# Design review: an antibody Fv against acyl carrier protein

The target was acyl carrier protein, a small acidic protein that carries growing chains during fatty acid synthesis. The site was a largely helical surface, where a hydrophobic patch lay among acidic side chains.

Target sequence: MTEQQILDKVQSIVSEQLGVERSQISPNASFTHDLGADSLDNVELVMAMEEEFDLEIPDSAAEQITTIQQAVDYILQHKKSLSQNNLSQNN

Starting Fv: VH: QVQLVQSGAEVKKPGASVKVSCKASGYTFTGYHIHWVRQAPGQGLEWMGYILIKMGLTKYAQNFQDRVTMTRDTSISTAYMELSRLRSDDTAVYYCARPLGTSRLSNALEYWGQGTTVTVSS VL: DIVMSQSPSSLSASVGDRVTITCKSSQSIYSIVWGKDMLAWYQQKPGKSPKLLIYWASTRASGVPDRFSGSGSGTDFTLTISSLQPEDFATYYCQQGAKVTTFGQGTKLEIK

Backbone model:
């Protein structure tokens, strides 16, 4: 997956869960301060990203993910790792 | 094998409270929400709310907001629903259910408890 | 809240008949995240818990016979039983999962 594809999916998750327009969801937007996520929203957003991208986000990493771009960067790094493992196994 | 086992039938008077338990087994309890759904005699299914088990955070249907409390005890893999200030129209079967997926966007209810009959009569 | 309306409220049919039940939502229940409509169908027999039949509008749950199928999109959805069997006597519910969740009022299917 490309960074843009990951960003699109994260924006879709945030838009559907928080009820905000995609145009309002910039990469530097804070979930809590800019997009109005409360504590339940934040936990559920992390769970939605884990399910959508088939990855685990440890609580320590989740605490450091406060903006859209930080979520995208985390997913991008861990999806790269999964893709490399799959290619190595096939090769 | 995923299984949800609920506490037994209850008979209550108006004004009392009832607390129904739902013991989960066969999956990682903290990975999912638990929903509560009730059904009055001869009526349809009515969603009451859910609890996100990992953090104990809840969302309630508006009609129940002021009377329902959902909790859990992760040490015994058990969810609870307490309904207070009972009235005769709270007579129903109360179900716990686990959704298909872990996020609230994957919330078709795949596994159901056997139901707990609560009768409210004077 | 999203209101789910089922039709008909009840129907009678014979074994072997093709039966259709409709469900309409007050607004779209399509999820961009899943690329799916967030509609589920349940079967409930008297004295029993509901059983999931269909999710994502058209995906059969595990162990559900092929005669059950779901279709539709956006706001208009249909459950079809292609050849009605005696064990299909039940009440059927739709459920939206797009805005938390709500259920349709149910459709009672009686077998003649």
């Amino acid at each position: 997956m490309t960074e843009q594809q990951i960003l699109d999916k994260v924006q879709s998750i945030v838009s559907e869960q928080l009820g905000v327009e995609r145009s309002q969801i910039s990469p530097n937007a804070s979930f809590t301060h800019d997009l109005g996520a409360d504590s339940l929203d934040n936990v559920e957003l992390v769970m939605a990203m884990e399910e959508e991208f088939d990855l685990e986000i440890p609580d320590s990493a989740a605490e450091q993910i406060t903006t859209i771009q930080q979520a995208v960067d985390y997913i991008l790094q861990h999806k790269k790792s999964l893709s490399q493992n799959n290619l190595s196994q096939n090769n | 094998q995923v299984q949800l086992v609920q506490s037994g039938a209850e008979v209550k008077k108006p004004g009392a409270s009832v607390k129904v338990s739902c013991k989960a087994s066969g999956y990682t309890f903290t990975g999912y929400h638990i929903h509560w759904v009730r059904q009055a005699p001869g009526q349809g299914l009515e969603w009451m709310g859910y609890i996100l088990i990992k953090m104990g955070l809840t969302k309630y249907a508006q009609n129940f907001q002021d009377r329902v409390t959902m909790t859990r005890d992760t040490s015994i893999s058990t969810a609870y629903m307490e309904l207070s200030r009972l009235r005769s129209d709270d007579t129903a079967v109360y179900y716990c259910a686990r959704p298909l997926g872990t996020s609230r966007l994957s919330n078709a209810l795949e596994y159901w408890g056997q139901g707990t009959t609560v009768t409210v009569s004077s | 809240d999203i209101v789910m309306s089922q039709s008909p409220s009840s129907l009678s049919a014979s074994v072997g008949d093709r039966v259709t039940i409709t469900c309409k939502s007050s607004q779209s229940i399509y999820s961009i995240v899943w690329g799916k409509d967030m509609l589920a169908w349940y079967q409930q027999k008297p004295g029993k818990s509901p059983k999931l039949l269909i999710y994502w509008a058209s995906t059969r749950a595990s162990g559900v016979p092929d005669r059950f199928s779901g279709s539709g999109s956006g706001t208009d959805f249909t459950l079809t039983i292609s050849s009605l069997q005696p064990e299909d006597f039940a009440t059927y519910y739709c459920q939206q999962g797009a805005k938390v969740t709500t259920f349709g009022q149910g459709t009672k299917l009686e077998i003649k």

All structures and outcomes here are predictions from a structural model, plausible but never measured. Binder residues are marked HC (heavy chain) or LC (light chain), and unmarked residues belong to the target. Numbering is sequential along each chain.

At the start, CDR-H2 covered L40, V43 and M47, all three heavy-chain loops reached E44, and CDR-L1 lay against S12, I13 and E16. This Fv served as the first lead.

## 1. LC I32→L and LC V33→K

Both CDR-L1 residues hydrogen-bonded to E16 through their backbones, and LC V33 also nestled against S12, I13 and E16. Once the changes were made, the predicted interaction was severely undermined, and the start was kept. No reliable pose emerged. A long, charged lysine may have fitted the valine's niche poorly, though the leucine could share the blame.

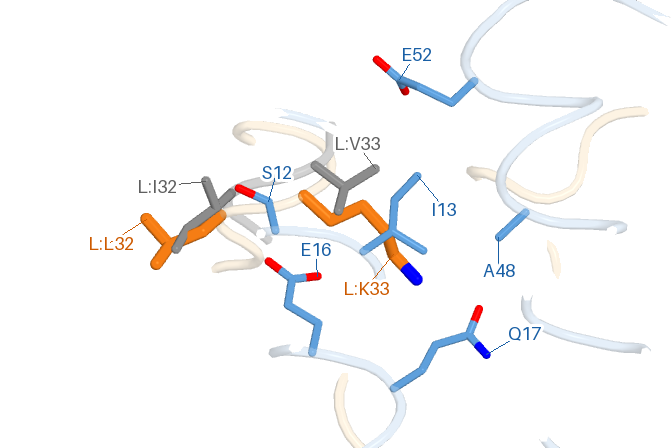
LC I32→L and LC V33→K are laid onto the earlier pose near S12, I13 and E16, with old side chains gray, new ones orange and target residues blue. Throughout, dashed lines are the polar contacts of just the one model drawn; the text follows the consensus of the predictions, so the two can differ.

## 2. HC M55→Y

HC M55, in CDR-H2, rested on V43. Modelling placed the tyrosine variant above the start, making it the current lead. The ring kept the V43 contact and added a hydrogen bond to D59, while HC L57 also reached V43. Tyrosine probably suited this border between hydrophobic and acidic surface.

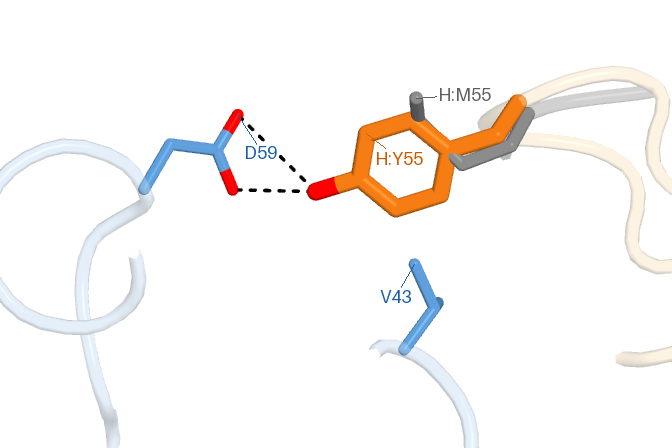
HC M55→Y is shown with V43 and D59.

## 3. HC Y55→M and HC T102→K

HC Y55 contacted V43 and D59, while HC T102, in CDR-H3, only grazed M47 and E51. After both changes, predicted affinity was about level with the current lead, which was retained. The D59 hydrogen bond and HC L57's contact with V43 disappeared, but the backbone of HC K102 bonded to E51. A positive charge near that glutamate may have offset the loss of tyrosine.

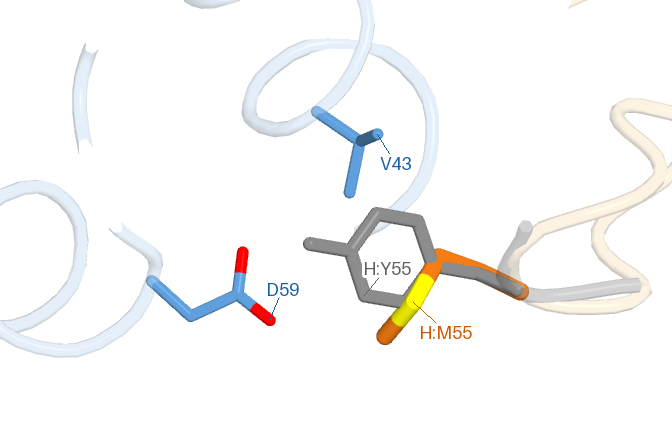
HC Y55→M is shown with V43 and D59.

## 4. HC Y55→N, HC L57→I and HC N107→A

HC Y55 touched V43 and D59, HC L57 covered S39, L40 and V43, and HC N107 in CDR-H3 had no lasting contact. This variant was predicted to bind far worse and was dropped. It could not be placed reliably. Disturbing two neighbours over V43 was a plausible cause, but no change was isolated.

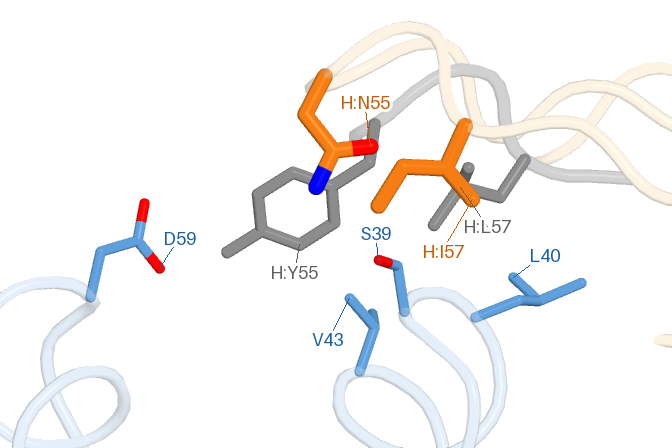
HC Y55→N and HC L57→I appear beside S39, L40, V43 and D59.

## 5. HC K54→Y

HC K54, in CDR-H2, formed a salt bridge with D59. With tyrosine there, predicted binding moved little either way, and the lead stood. The ring merely brushed D59. In CDR-H3, HC S103 gained contacts with M47 and E51, and HC R104 left Q17 and E44 for a salt bridge with E51. Gains and losses may have cancelled.

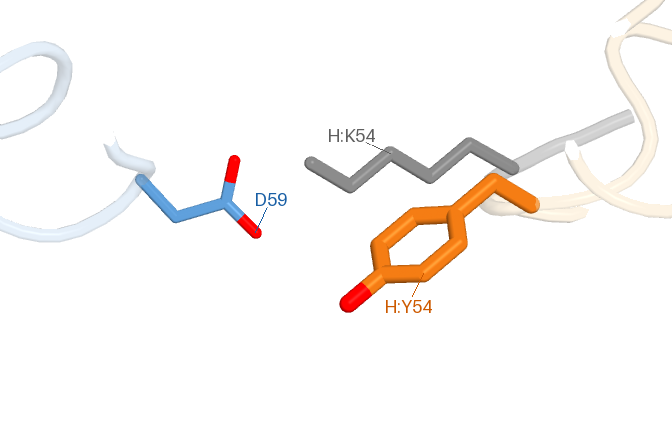
HC K54→Y is shown with D59.

## 6. HC K54→N

The same lysine, paired with D59, became a short, neutral asparagine. This strengthened the modelled interaction, and the design became the current lead. HC N54 made no persistent contact, but HC T102 settled on M47 and HC S103 on E51, while HC R104 left Q17 and E44. The benefit seemed indirect, and the contacts did not fully explain it.

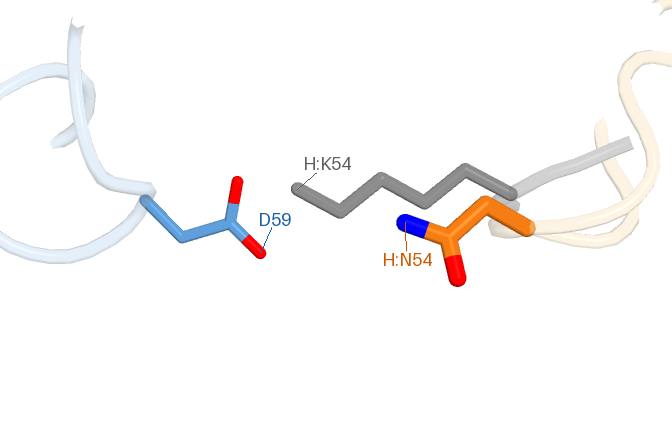
HC K54→N is shown with D59.

## 7. HC Y55→W

HC Y55 lay against V43 and D59 and hydrogen-bonded to the latter. The computed ranking put tryptophan below the current lead, so tyrosine stayed. The larger ring touched V43 and M47 but left D59. HC L52 and HC T102 lost M47, and HC S103 lost its packing against E51. In this setting, tryptophan may have displaced its neighbours.

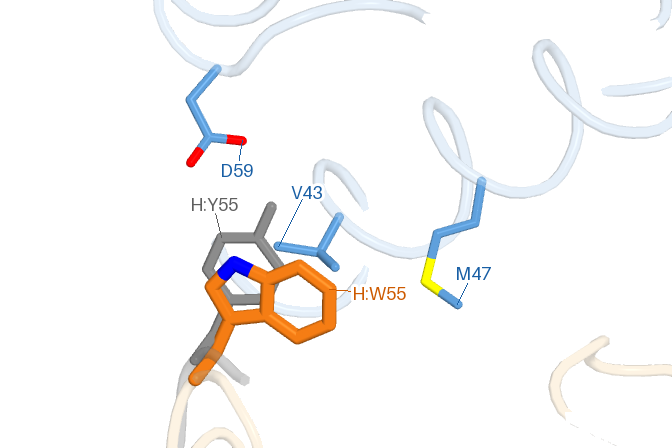
HC Y55→W appears beside V43, M47 and D59.

## 8. LC V33→Y

LC V33 sat against S12, I13 and E16, with its backbone bonded to E16. After the change, the binder showed a large predicted loss of affinity, and valine was kept. No dependable pose was found. Together with design 1, this single change suggested that the spot had little room for a large side chain.

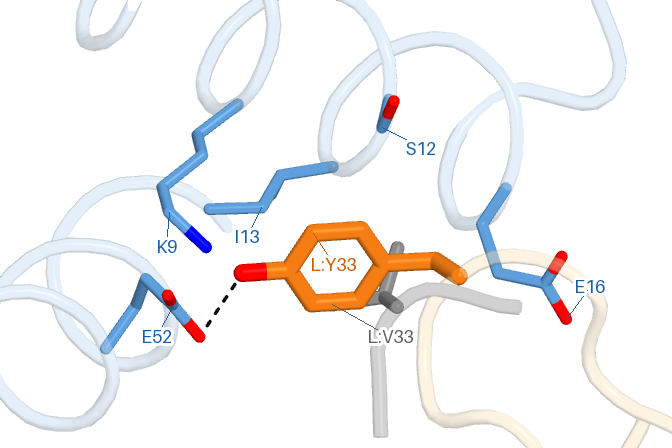
LC V33→Y is shown with K9, S12, I13, E16 and E52.

## 9. LC S31→H and LC W34→T

In CDR-L1, LC S31 hydrogen-bonded to E16 and LC W34 leaned on A48. The variant was expected to bind far worse and was set aside. Its position on the target was uncertain. Losing either the small hydrogen-bond donor or the broad aromatic face could have loosened the loop's hold.

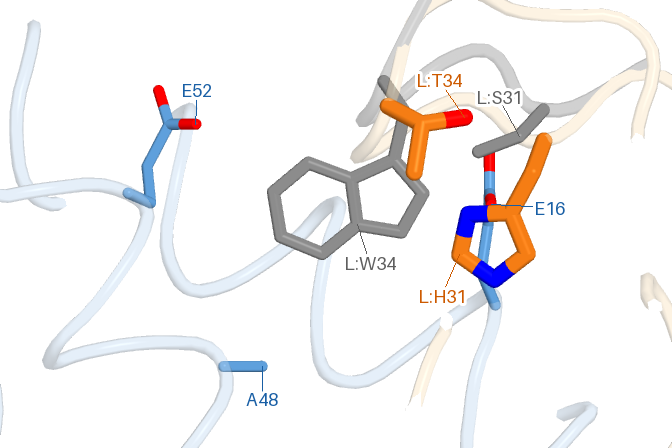
LC S31→H and LC W34→T are laid onto the earlier pose near E16, A48 and E52.

## 10. HC T102→R and HC R104→Y

HC T102 touched M47, while HC R104 lay along E51 and formed a salt bridge with it. Predicted binding moved downward, leaving the lead unchanged. HC R102 only skimmed E51, HC Y104 rested on E44, and the backbone of HC S103 bonded to E51. Meanwhile HC L52 lost L40 and HC L57 lost S39. The missing salt bridge and looser CDR-H2 packing may both have contributed.

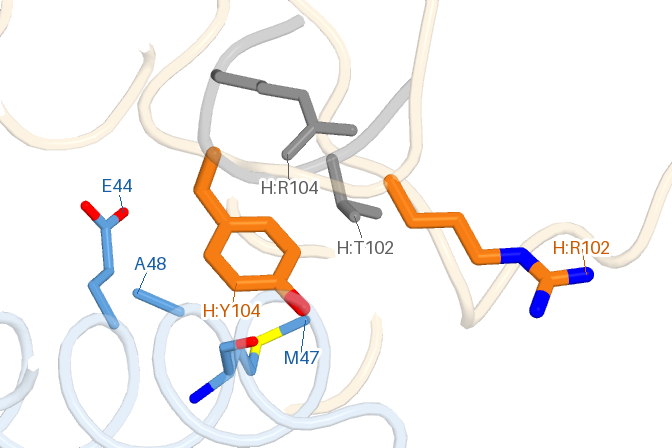
HC T102→R and HC R104→Y appear near E44, M47 and A48, with the old binder laid onto the new pose.

## 11. HC H33→L, HC Y55→K and LC S31→R

HC H33, in CDR-H1, hydrogen-bonded to E44, as LC S31 did to E16, and HC Y55 engaged V43 and D59. Once all three were replaced, the computed interaction was badly weakened, and the design was discarded. No trustworthy pose remained. Added positive charge apparently could not make up for disturbing specific hydrogen bonds, even on an acidic target.

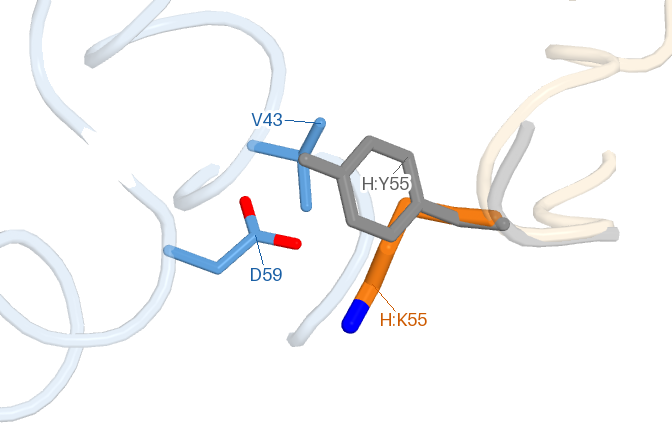
HC Y55→K is laid onto the earlier pose beside V43 and D59.

## 12. HC N54→K and HC T102→R

HC N54 had no stable partner, and HC T102 touched M47. Modelling placed this pair far above the current lead, and both changes were carried forward. HC K54 regained the D59 salt bridge, HC R102 and HC S103 lay against M47, and the backbones of HC S103 and HC R104 bonded to E51.

Only HC R102 distinguished this design from the lower-ranked design 2, which pointed to the arginine. Its long side chain probably covered M47 while bringing positive charge near E51.

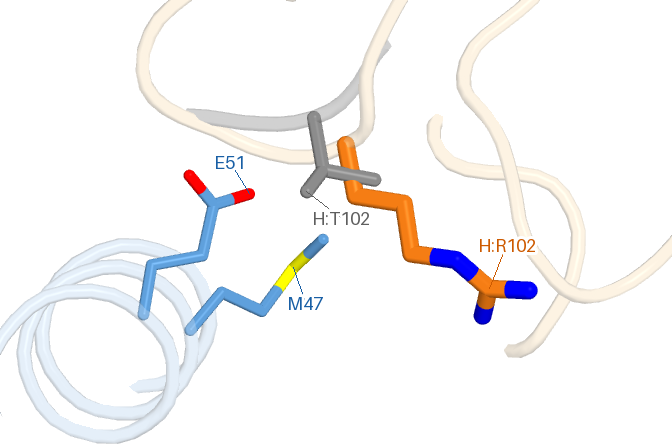
HC T102→R is shown with M47 and E51.

## 13. HC Y55→W and LC G35→E

HC Y55 engaged V43 and D59, whereas LC G35 in CDR-L1 made no regular contact. After these changes, predicted affinity fell far below the current lead's, and neither was kept. HC W55 again traded D59 for M47, and LC E35 found no steady partner. CDR-H3 gained contacts with Q17, A48 and E51, but HC Y50 and HC L52 lost L40, and HC L57 lost S39. The glutamate may also have been repelled by the acidic surface.

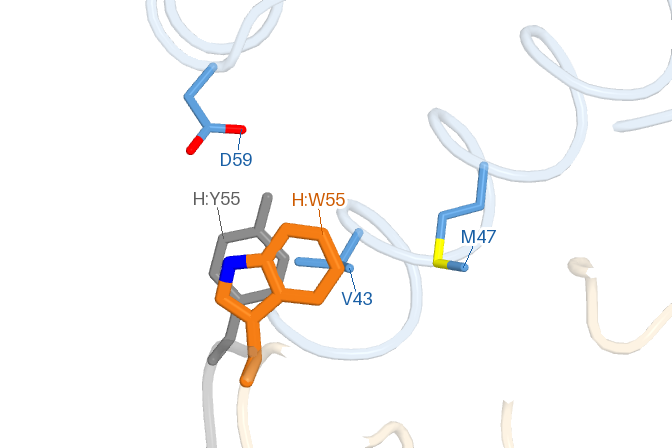
HC Y55→W appears beside V43, M47 and D59.

## 14. HC L57→I and HC S103→R

HC L57 covered S39, L40 and V43, while HC S103 fitted against M47 and E51, with a backbone bond to E51. The variant was predicted to bind far worse and went no further. Its pose was unresolved. Isoleucine's branching near the backbone or arginine's bulk could each have spoiled a close fit.

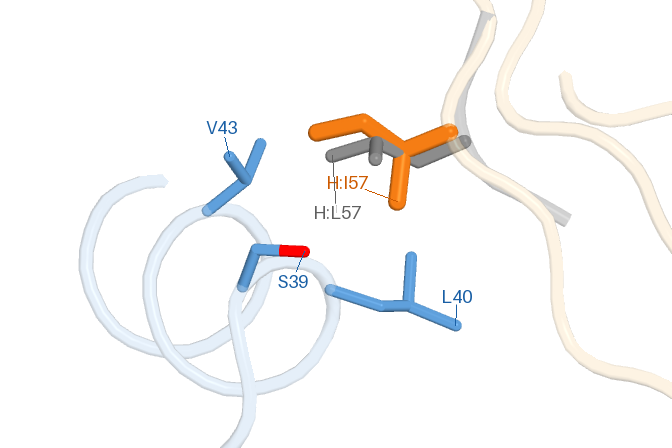
HC L57→I is shown with S39, L40 and V43.

## 15. HC R104→A

HC R104 held E51 through a salt bridge and a backbone hydrogen bond. With alanine there, computed binding went down, and the lead was retained. HC A104 touched E44 instead, and HC H33 added packing there. HC S103 exchanged M47 for A48 and a further bond to E51, while HC L52 lost L40 and HC L57 lost S39. Removing the salt bridge may have let the interface shift.

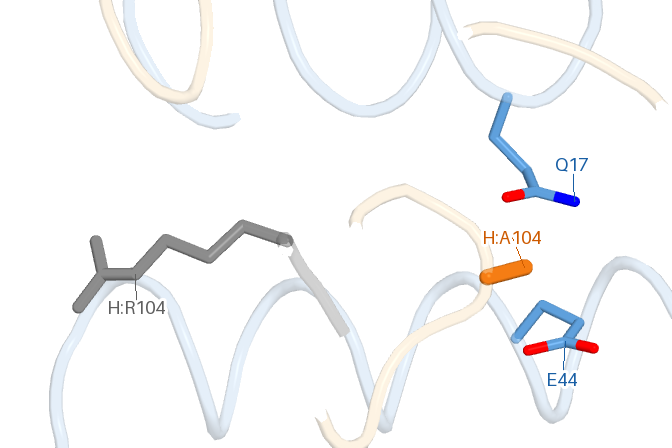
HC R104→A appears near Q17 and E44, with the old binder laid onto the new pose.

## 16. HC Y50→W, HC K59→R and LC S31→P

HC Y50 and HC K59, both in CDR-H2, touched L40. HC Y50 also hydrogen-bonded to E44, and LC S31 to E16. Together the changes greatly undermined the predicted interaction, and none was adopted. The model found no convincing placement. Losing two hydroxyl donors was a possible cause, as was proline's constraint on CDR-L1.

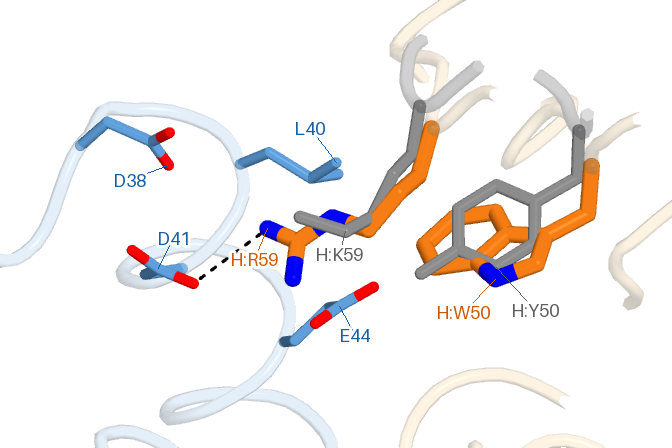
HC Y50→W and HC K59→R are shown with D38, L40, D41 and E44.

## 17. HC Y55→W, HC R104→A and HC A108→F

HC Y55 engaged V43 and D59, HC R104 held E51, and HC A108 in CDR-H3 had no consistent contact. The computed ranking put this combination above the current lead, which it replaced. This time HC W55 lay against V43 and D59, and HC A104 kept the backbone bond to E51. LC V33 lost its backbone bond to E16.

The tryptophan and alanine had each ranked lower when introduced alone. HC F108 had no steady target contact but may have shaped CDR-H3 so that they fitted. It was never tried separately, so the gain belonged to the combination.

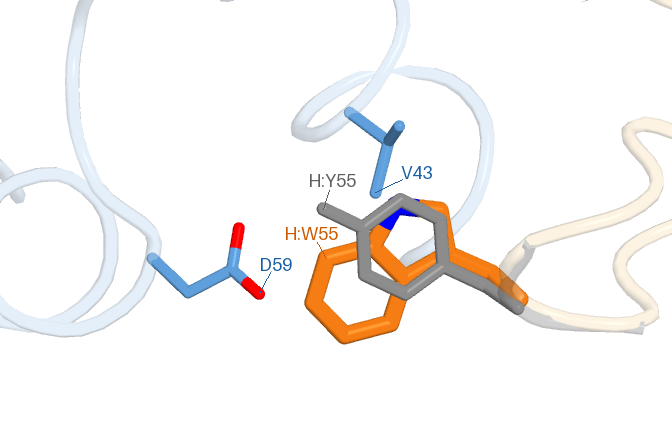
HC Y55→W is shown with V43 and D59.

## The final design

Design 17 ranked best overall, with predicted binding far better than the start's and a confidently modelled interface. Its net changes were HC M55→W, HC T102→R, HC R104→A and HC A108→F.

Final Fv: VH: QVQLVQSGAEVKKPGASVKVSCKASGYTFTGYHIHWVRQAPGQGLEWMGYILIKWGLTKYAQNFQDRVTMTRDTSISTAYMELSRLRSDDTAVYYCARPLGRSALSNFLEYWGQGTTVTVSS VL: DIVMSQSPSSLSASVGDRVTITCKSSQSIYSIVWGKDMLAWYQQKPGKSPKLLIYWASTRASGVPDRFSGSGSGTDFTLTISSLQPEDFATYYCQQGAKVTTFGQGTKLEIK

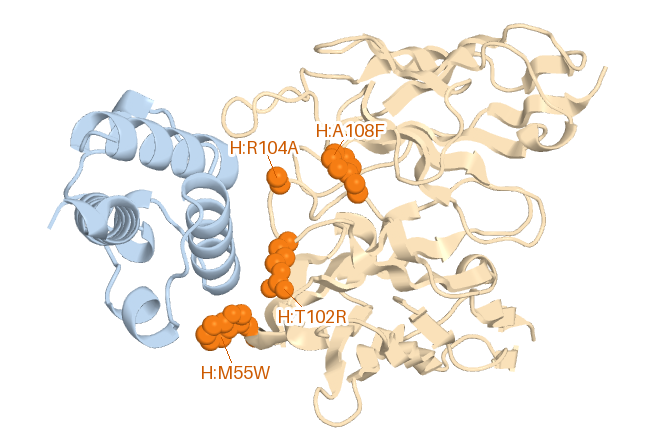
The whole final complex shows the target in pale blue and the binder in pale orange, with side chains that differ from the start as orange spheres.

## What the target wants from a binder

The predictions favored hydrophobic cover over L40, V43 and M47, supplied by HC L52, HC L57 and an aromatic ring at HC 55, with HC Y50 and HC K59 also against L40. Tyrosine was the safer ring at HC 55, since tryptophan prevailed only in a combination where it still reached D59.

The surrounding acids were best met by well-placed hydrogen bonds: HC H33 and HC Y50 to E44, LC S31 and the CDR-L1 backbone to E16, and the CDR-H3 backbone to E51. The leads all kept a compact LC V33, an aromatic LC W34 and a small HC S103. Arginine was favored at HC 102, although it was not among the final design's steady contacts. Salt bridges from HC 54 and HC 104 were dispensable in some settings.

The predictions argued most directly against bulk at LC 33. Every design that altered CDR-L1, or replaced HC H33, HC Y50, HC L57 or HC S103, also ranked far lower. Most of those changes came in groups, so these positions merit caution even though their individual roles remained unsettled.